# Substitutions in a minibinder against a Limnospira DUF928 domain-containing protein

Target, the DUF928 domain-containing protein: MTALVPTQNWGYTLSAHPKFWFYLTASKDSSWSAEFELQDPRKNRLVEFSLTVNPGLIAVTLPEDIYLEETETNYYWRLSIICEPSDRTGDLVVRGEVLKRELDQDLQAQIRDKSGRDLALVYAANSIWFDLLTLVMKFREEQPDNPIYREDWQELLGAIDLPKSIIENGEL

Starting minibinder: MSEEEELEELRAFLQSELASLSESDSSDDEKKIRLLRLAIRYQPAFNAFRHNGGSSRYAREAFEDARNRVRAFRDFLRRR

This is the structural model for those sequences.
Amino acid sequence: MTALVPTQNWGYTLSAHPKFWFYLTASKDSSWSAEFELQDPRKNRLVEFSLTVNPGLIAVTLPEDIYLEETETNYYWRLSIICEPSDRTGDLVVRGEVLKRELDQDLQAQIRDKSGRDLALVYAANSIWFDLLTLVMKFREEQPDNPIYREDWQELLGAIDLPKSIIENGEL
Amino acid sequence: MSEEEELEELRAFLQSELASLSESDSSDDEKKIRLLRLAIRYQPAFNAFRHNGGSSRYAREAFEDARNRVRAFRDFLRRR
């Protein structure tokens, strides 16, 4: 299982409510029980919840009342796939961090009145990975047949070292 | 290869790619398409370096220069 996060599973967001993306490779086409946990900068649990996941692309959305309120410090996330409910030592675990950047005047001016790929470029030029990924996914979902957006997605998968066969076969 | 050598190769490649974009006879819209993909390609290096805090001042300055060149080219295309 791979998080859609660059090397070392760390990245920036400007969002108080970022979306977390994962890719699950499995030998059988079945649903799995999973748990997601988010911790604040002091390692206190903000939330833990269960979800059902399928092989392929997984989106994890935080509950509506859970926010990243502090800036310029790391939050800690973890996704656990439960292989054997009676033996949790066998969980498939991926973990990482997210840092919420301060939205200063310069960055706000860059973002102001921008949408679409212009906004994506602002995120990319400022290393705001989580928001870039979510925006690229939104383009793909809204226009699945648009070759520009499909190629943007393919470049993003290649950048995070997803298997070439997955990219070439279009399984995402 | 040392961190500084890898960083220098990355910087040189980025400069070459931006020069190719600038010299291309493509429309500005086509250049914007390629610019975003170039910026996406370099995200893992940017993230890894920022996460580790950069081991040297030269490494930090090189990444900031690379990011600033992408931003400057974006702004150049936007004004046209």

All structures and binding effects described here were computed, and none has been tested by experiment.

## 1. Positions 37 and 50

The starting design served as the first reference. Binder arginine 37 was changed to aspartate and arginine 50 to tyrosine. Arg37 had formed salt bridges with target Glu151 and Asp152, and Arg50 had touched target Trp10 and hydrogen-bonded to Tyr12. Predicted affinity fell sharply. The variant could not be placed reliably on the target. Aspartate would probably be repelled by the acidic pair, although the two substitutions were not tested separately.

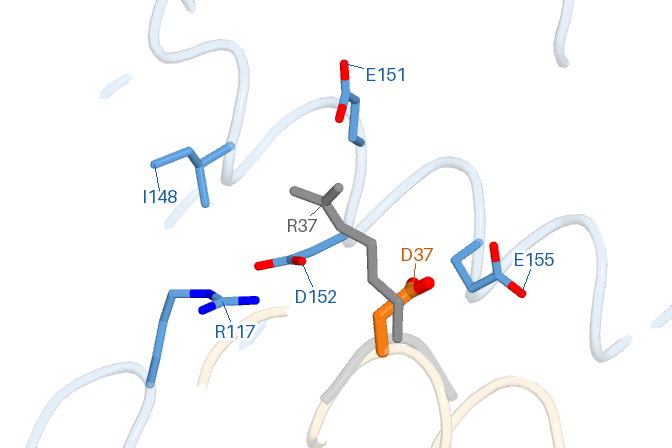
Arginine 37 to aspartate, overlaid on the reference pose near target Arg117, Glu151 and Asp152, with the old side chain gray, the new one orange and target residues blue. The close-ups each come from a single predicted structure, whose polar contacts are dashed; the text counts only contacts that most of the models share.

## 2. Position 46

Binder phenylalanine 46, which only grazed target Ser127, was changed to tyrosine. The variant was predicted to bind worse. Tyr46 sat more closely against Ser127, and no contact was lost that would explain the decline.

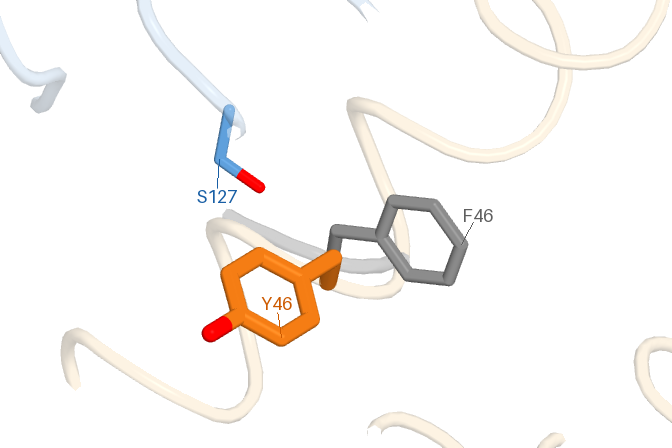
Phenylalanine 46 to tyrosine, beside target Ser127.

## 3. Positions 36 and 74

This trial changed binder leucine 36 to alanine and arginine 74 to lysine. Both had rested on target Leu121, and Leu36 also on Arg117 and Ala120. Binding was predicted to be much worse, and no dependable pose emerged. Alanine probably left a hydrophobic surface uncovered, but the lysine may also have contributed.

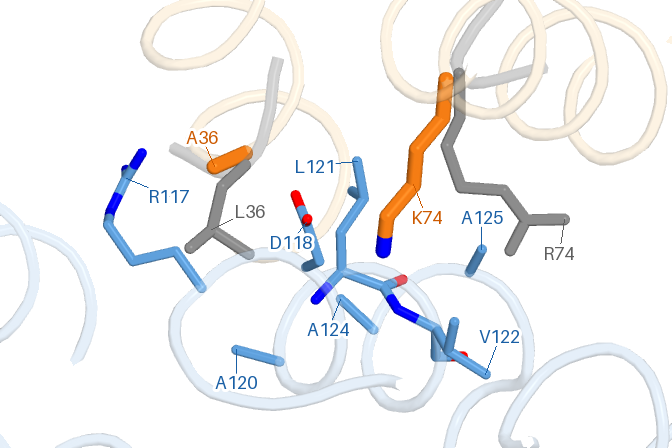
Leucine 36 to alanine and arginine 74 to lysine, overlaid on the reference pose near target Arg117, Ala120 and Leu121.

## 4. Positions 47 and 51

Binder asparagine 47 was changed to glutamine and histidine 51 to aspartate. Asn47 had touched target Pro6 and hydrogen-bonded to the Trp10 backbone, while His51 had touched Trp10 and hydrogen-bonded to Gln8. Predicted affinity stayed about level, and the reference was retained. Gln47 lay against Pro6 and Trp10, but Asp51 made no lasting contact. Either the lost hydrogen bonds mattered little or new packing elsewhere offset them.

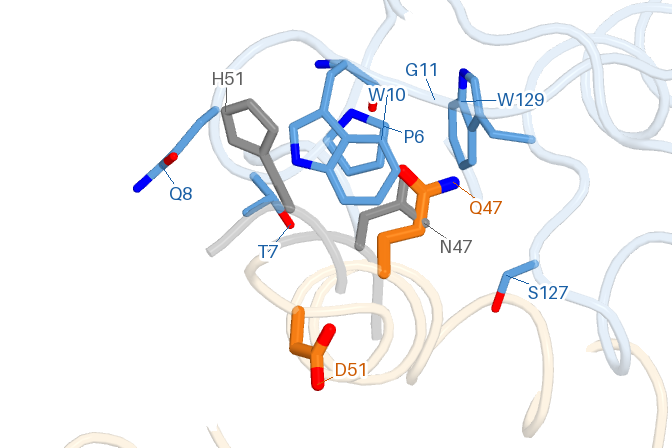
Asparagine 47 to glutamine and histidine 51 to aspartate, near target Pro6, Gln8 and Trp10.

## 5. Position 44

Binder proline 44, in contact with target Ala159, was changed to aspartate. Predicted affinity fell steeply. Asp44 still touched Ala159, but binder Ile33 and Leu36 lost interactions with target Arg117. A negative charge may have been unfavorable near target Glu155 and Asp161.

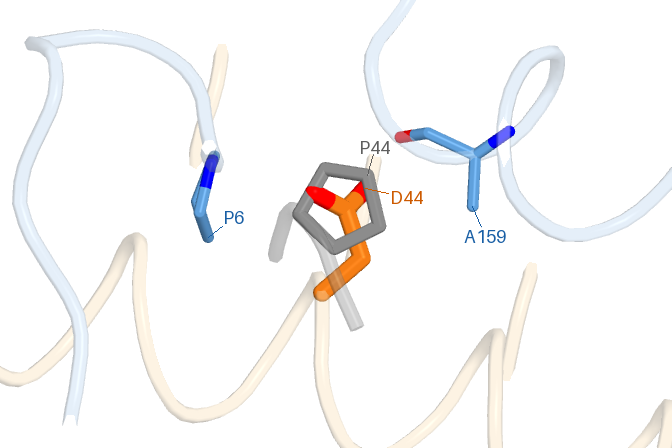
Proline 44 to aspartate, with target Pro6 and Ala159.

## 6. Positions 36 and 37

Binder leucine 36 was changed to isoleucine and arginine 37 to valine. Leu36 had covered target Arg117, Ala120 and Leu121, and Arg37 had paired with Glu151 and Asp152. The variant was predicted to bind far worse. Its position on the target was uncertain. Valine cannot form salt bridges, and two adjacent β-branched residues may also have destabilized the helix.

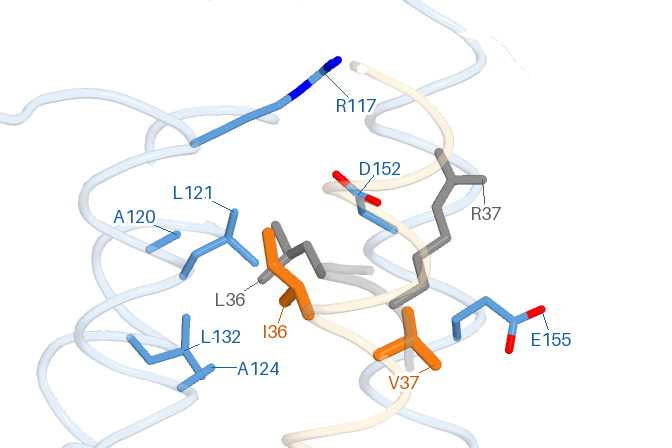
Leucine 36 to isoleucine and arginine 37 to valine, near target Arg117, Leu121 and Asp152.

## 7. Positions 33 and 70

The substitutions were binder isoleucine 33 to leucine and valine 70 to alanine. Ile33 had touched target Ile148 and hydrogen-bonded through its backbone to Arg117, whereas Val70 only brushed Ala125. A large fall in affinity was predicted. With no trustworthy pose, the cause remained unclear, and either a poorer fit at Ile148 or looser packing within the binder was possible.

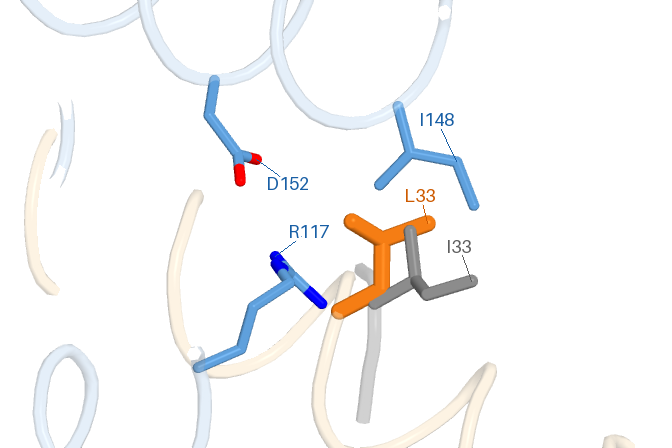
Isoleucine 33 to leucine, with target Arg117, Ile148 and Asp152.

## 8. Positions 32 and 44

Binder lysine 32 and proline 44 were each changed to arginine. Lys32 had scarcely reached target Arg117, and Pro44 had lain against Ala159. The variant was predicted to bind about as well as the reference and was not adopted. Arg32 formed a salt bridge with target Asp118, and Arg44 with Asp161. However, the binder shifted and lost interactions with Arg117, possibly canceling these gains. Together with trial 5, this suggested that position 44 tolerated positive charge better than negative.

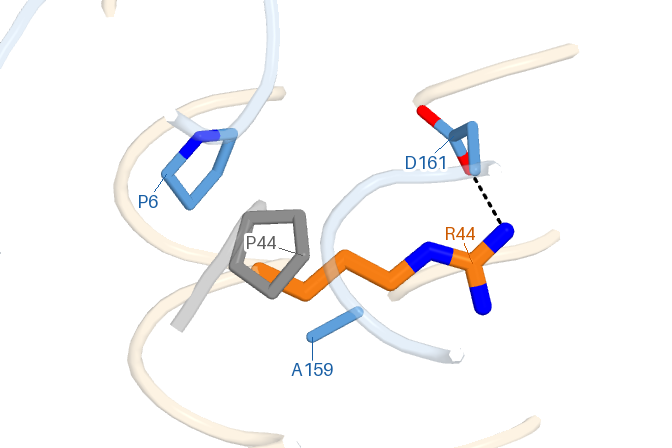
Proline 44 to arginine, near target Ala159 and Asp161.

## 9. Position 78

Binder arginine 78, in the third helix close to the similarly charged target Lys114, was changed to phenylalanine. Predicted affinity rose markedly, and this variant became the reference. Phe78 packed against target Lys114, Asp118, Leu121 and Val122, while binder Lys32 gained a salt bridge with Asp118 and contact with Leu121. The substitution probably both relieved repulsion and buried a hydrophobic patch.

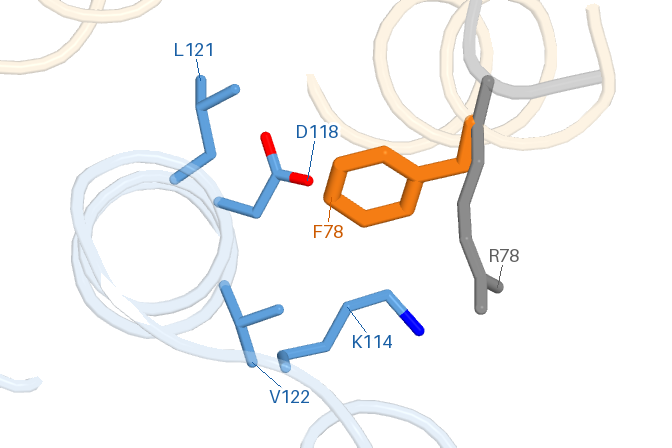
Arginine 78 to phenylalanine, with target Lys114, Asp118, Leu121 and Val122.

## 10. Position 36

In the new reference, binder leucine 36 still rested on target Arg117, Ala120 and Leu121, and it was changed to tyrosine. The variant was predicted to bind much worse. Tyr36 reached target Ala124 and Asp152 but left Arg117, and binder Ile33 lost its contact with Ile148 and its hydrogen bond to Arg117. The site appeared to suit the shape of leucine, with the larger ring disturbing its neighbors.

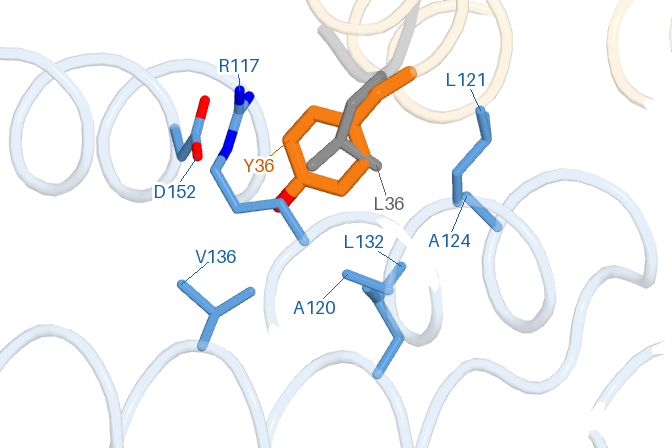
Leucine 36 to tyrosine, near target Arg117, Ala120, Leu121, Ala124 and Asp152.

## 11. Position 78

Binder phenylalanine 78, which spanned target Lys114, Asp118, Leu121 and Val122, was changed to methionine. Predicted affinity fell substantially. Met78 kept Lys114 and Asp118 but missed both hydrophobic residues. Because methionine is also uncharged, the benefit of phenylalanine probably depended on its broad ring covering Leu121 and Val122, beyond any relief of repulsion.

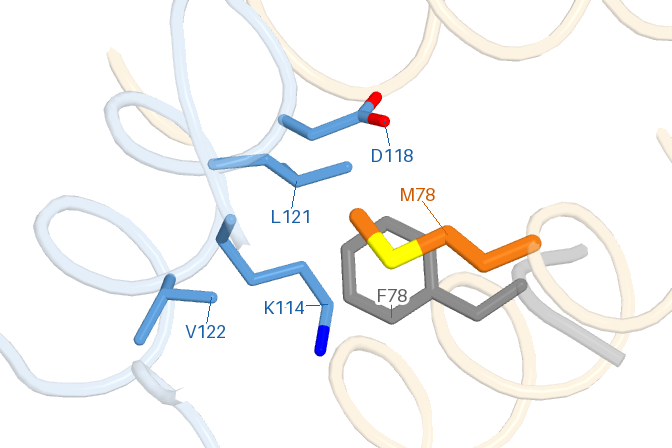
Phenylalanine 78 to methionine, with target Lys114, Asp118, Leu121 and Val122.

## 12. Positions 33 and 46

Binder isoleucine 33 was changed to asparagine and phenylalanine 46 to leucine. Ile33 had lain against target Arg117 and Ile148, while Phe46 only skimmed Ala124 and Ser127. Far worse binding was predicted. Asn33 hydrogen-bonded to Arg117 but lost the nonpolar packing, and Leu46 remained peripheral. The lost packing was a plausible cause, although trial 2 had shown that position 46 could also matter.

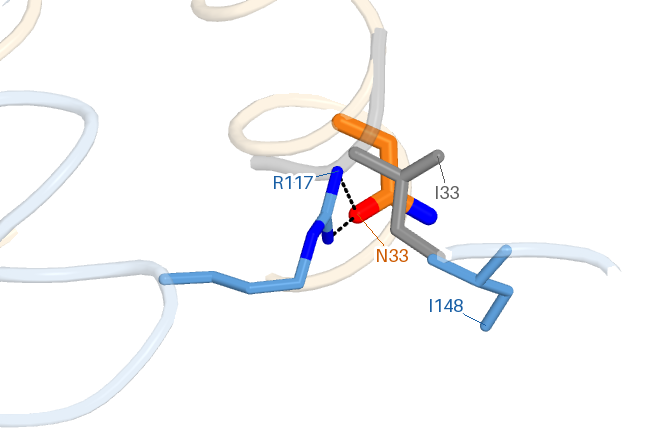
Isoleucine 33 to asparagine, with target Arg117 and Ile148.

## 13. Position 47

Binder asparagine 47, which touched target Trp10 in this reference, was changed to isoleucine. Predicted affinity was essentially unchanged, so asparagine was kept. Ile47 contacted target Pro6, Trp10 and Trp129. As with glutamine in trial 4, the position seemed permissive, and the wider contact brought no evident benefit.

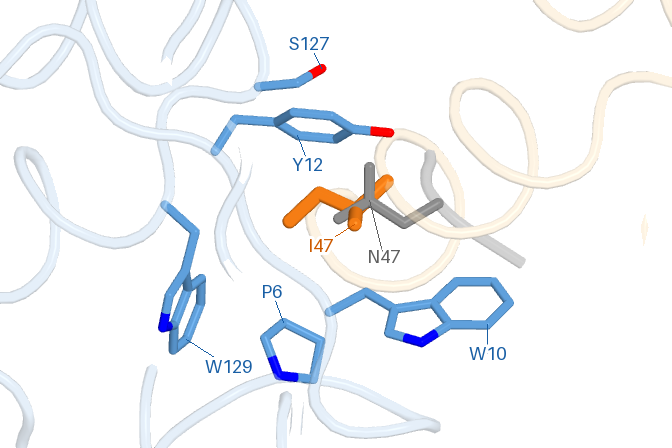
Asparagine 47 to isoleucine, near target Pro6, Trp10 and Trp129.

## 14. Positions 39 and 43

Binder alanine 39 was changed to leucine and glutamine 43 to phenylalanine. Ala39 had hardly reached target Ala124, while Gln43 had hydrogen-bonded to that residue's backbone and touched Trp129 and Leu132. The variant was predicted to bind better and replaced the reference. Leu39 covered target Ala124 and Ala125, and Phe43 nestled against Pro6, Ser127, Trp129 and Leu132. Fuller packing on this largely nonpolar surface probably outweighed the lost hydrogen bond, though neither substitution could be credited alone.

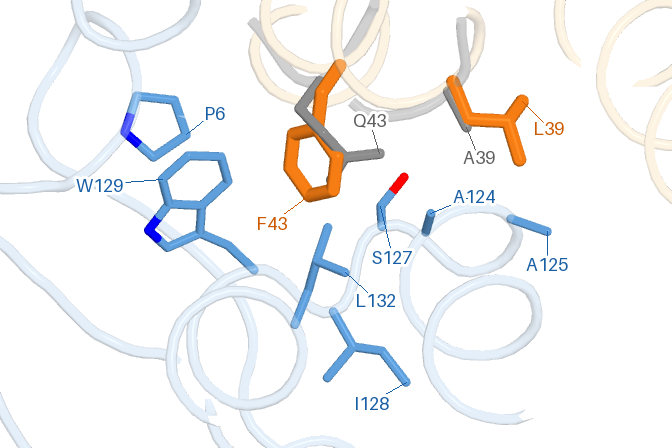
Alanine 39 to leucine and glutamine 43 to phenylalanine, near target Pro6, Ala124, Ala125, Trp129 and Leu132.

## 15. Positions 32 and 71

Binder lysine 32 was changed to arginine and arginine 71 to tyrosine. Lys32 had formed a salt bridge with target Asp118 and touched Leu121, and Arg71 had paired with Asp106 and touched Gln110. Predicted affinity fell considerably. Arg32 made only marginal contact with target Arg117, while Tyr71 moved to Ala125 and hydrogen-bonded to Asn126. Losing both salt bridges was the likely cause. Arg32 had reached Asp118 in trial 8, so its effect may depend on context.

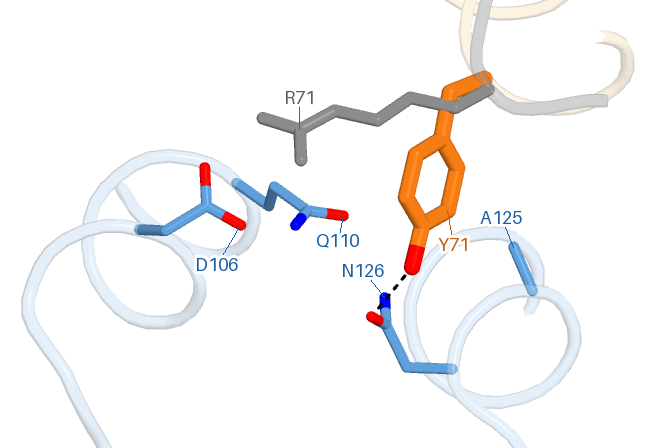
Arginine 71 to tyrosine, with target Asp106, Gln110, Ala125 and Asn126.

## Final design and target preferences

The best design came from trial 14 and carried Leu39, Phe43 and Phe78. It was predicted to bind far better than the starting design, with a confidently modeled interface.

Final sequence: MSEEEELEELRAFLQSELASLSESDSSDDEKKIRLLRLLIRYFPAFNAFRHNGGSSRYAREAFEDARNRVRAFRDFLFRR

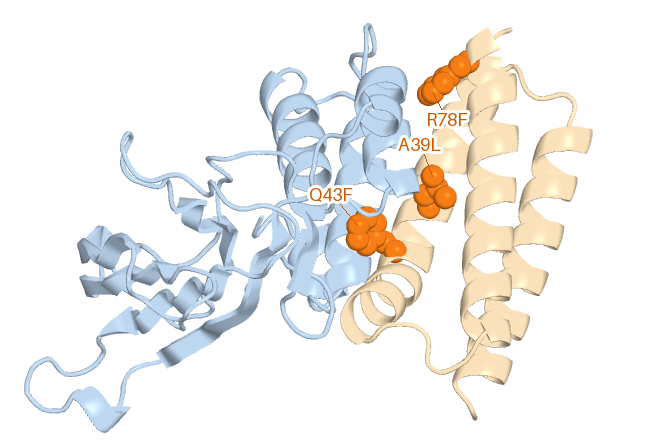
The final complex, with the target pale blue, the binder pale orange and side chains that differ from the start as orange spheres.

The predictions favored close hydrophobic packing along the target helix running from Arg117 to Ala125 and on the adjoining Trp129 and Leu132. On the binder, this meant an aromatic ring at position 78 covering target Leu121 and Val122, leucine at 36, and Leu39 together with Phe43. Paired substitutions gave less direct support for isoleucine at 33 and for basic residues facing target acids: Arg37 at Glu151 and Asp152, Lys32 at Asp118, and Arg71 at Asp106. Positions 47 and 51 appeared tolerant.

The predictions disfavored arginine or methionine at binder position 78, tyrosine at 36 or 46, and aspartate at 44. Every variant that replaced Ile33, Leu36 or Arg37 was predicted to bind far worse, which argued for preserving these residues while filling nearby nonpolar surface.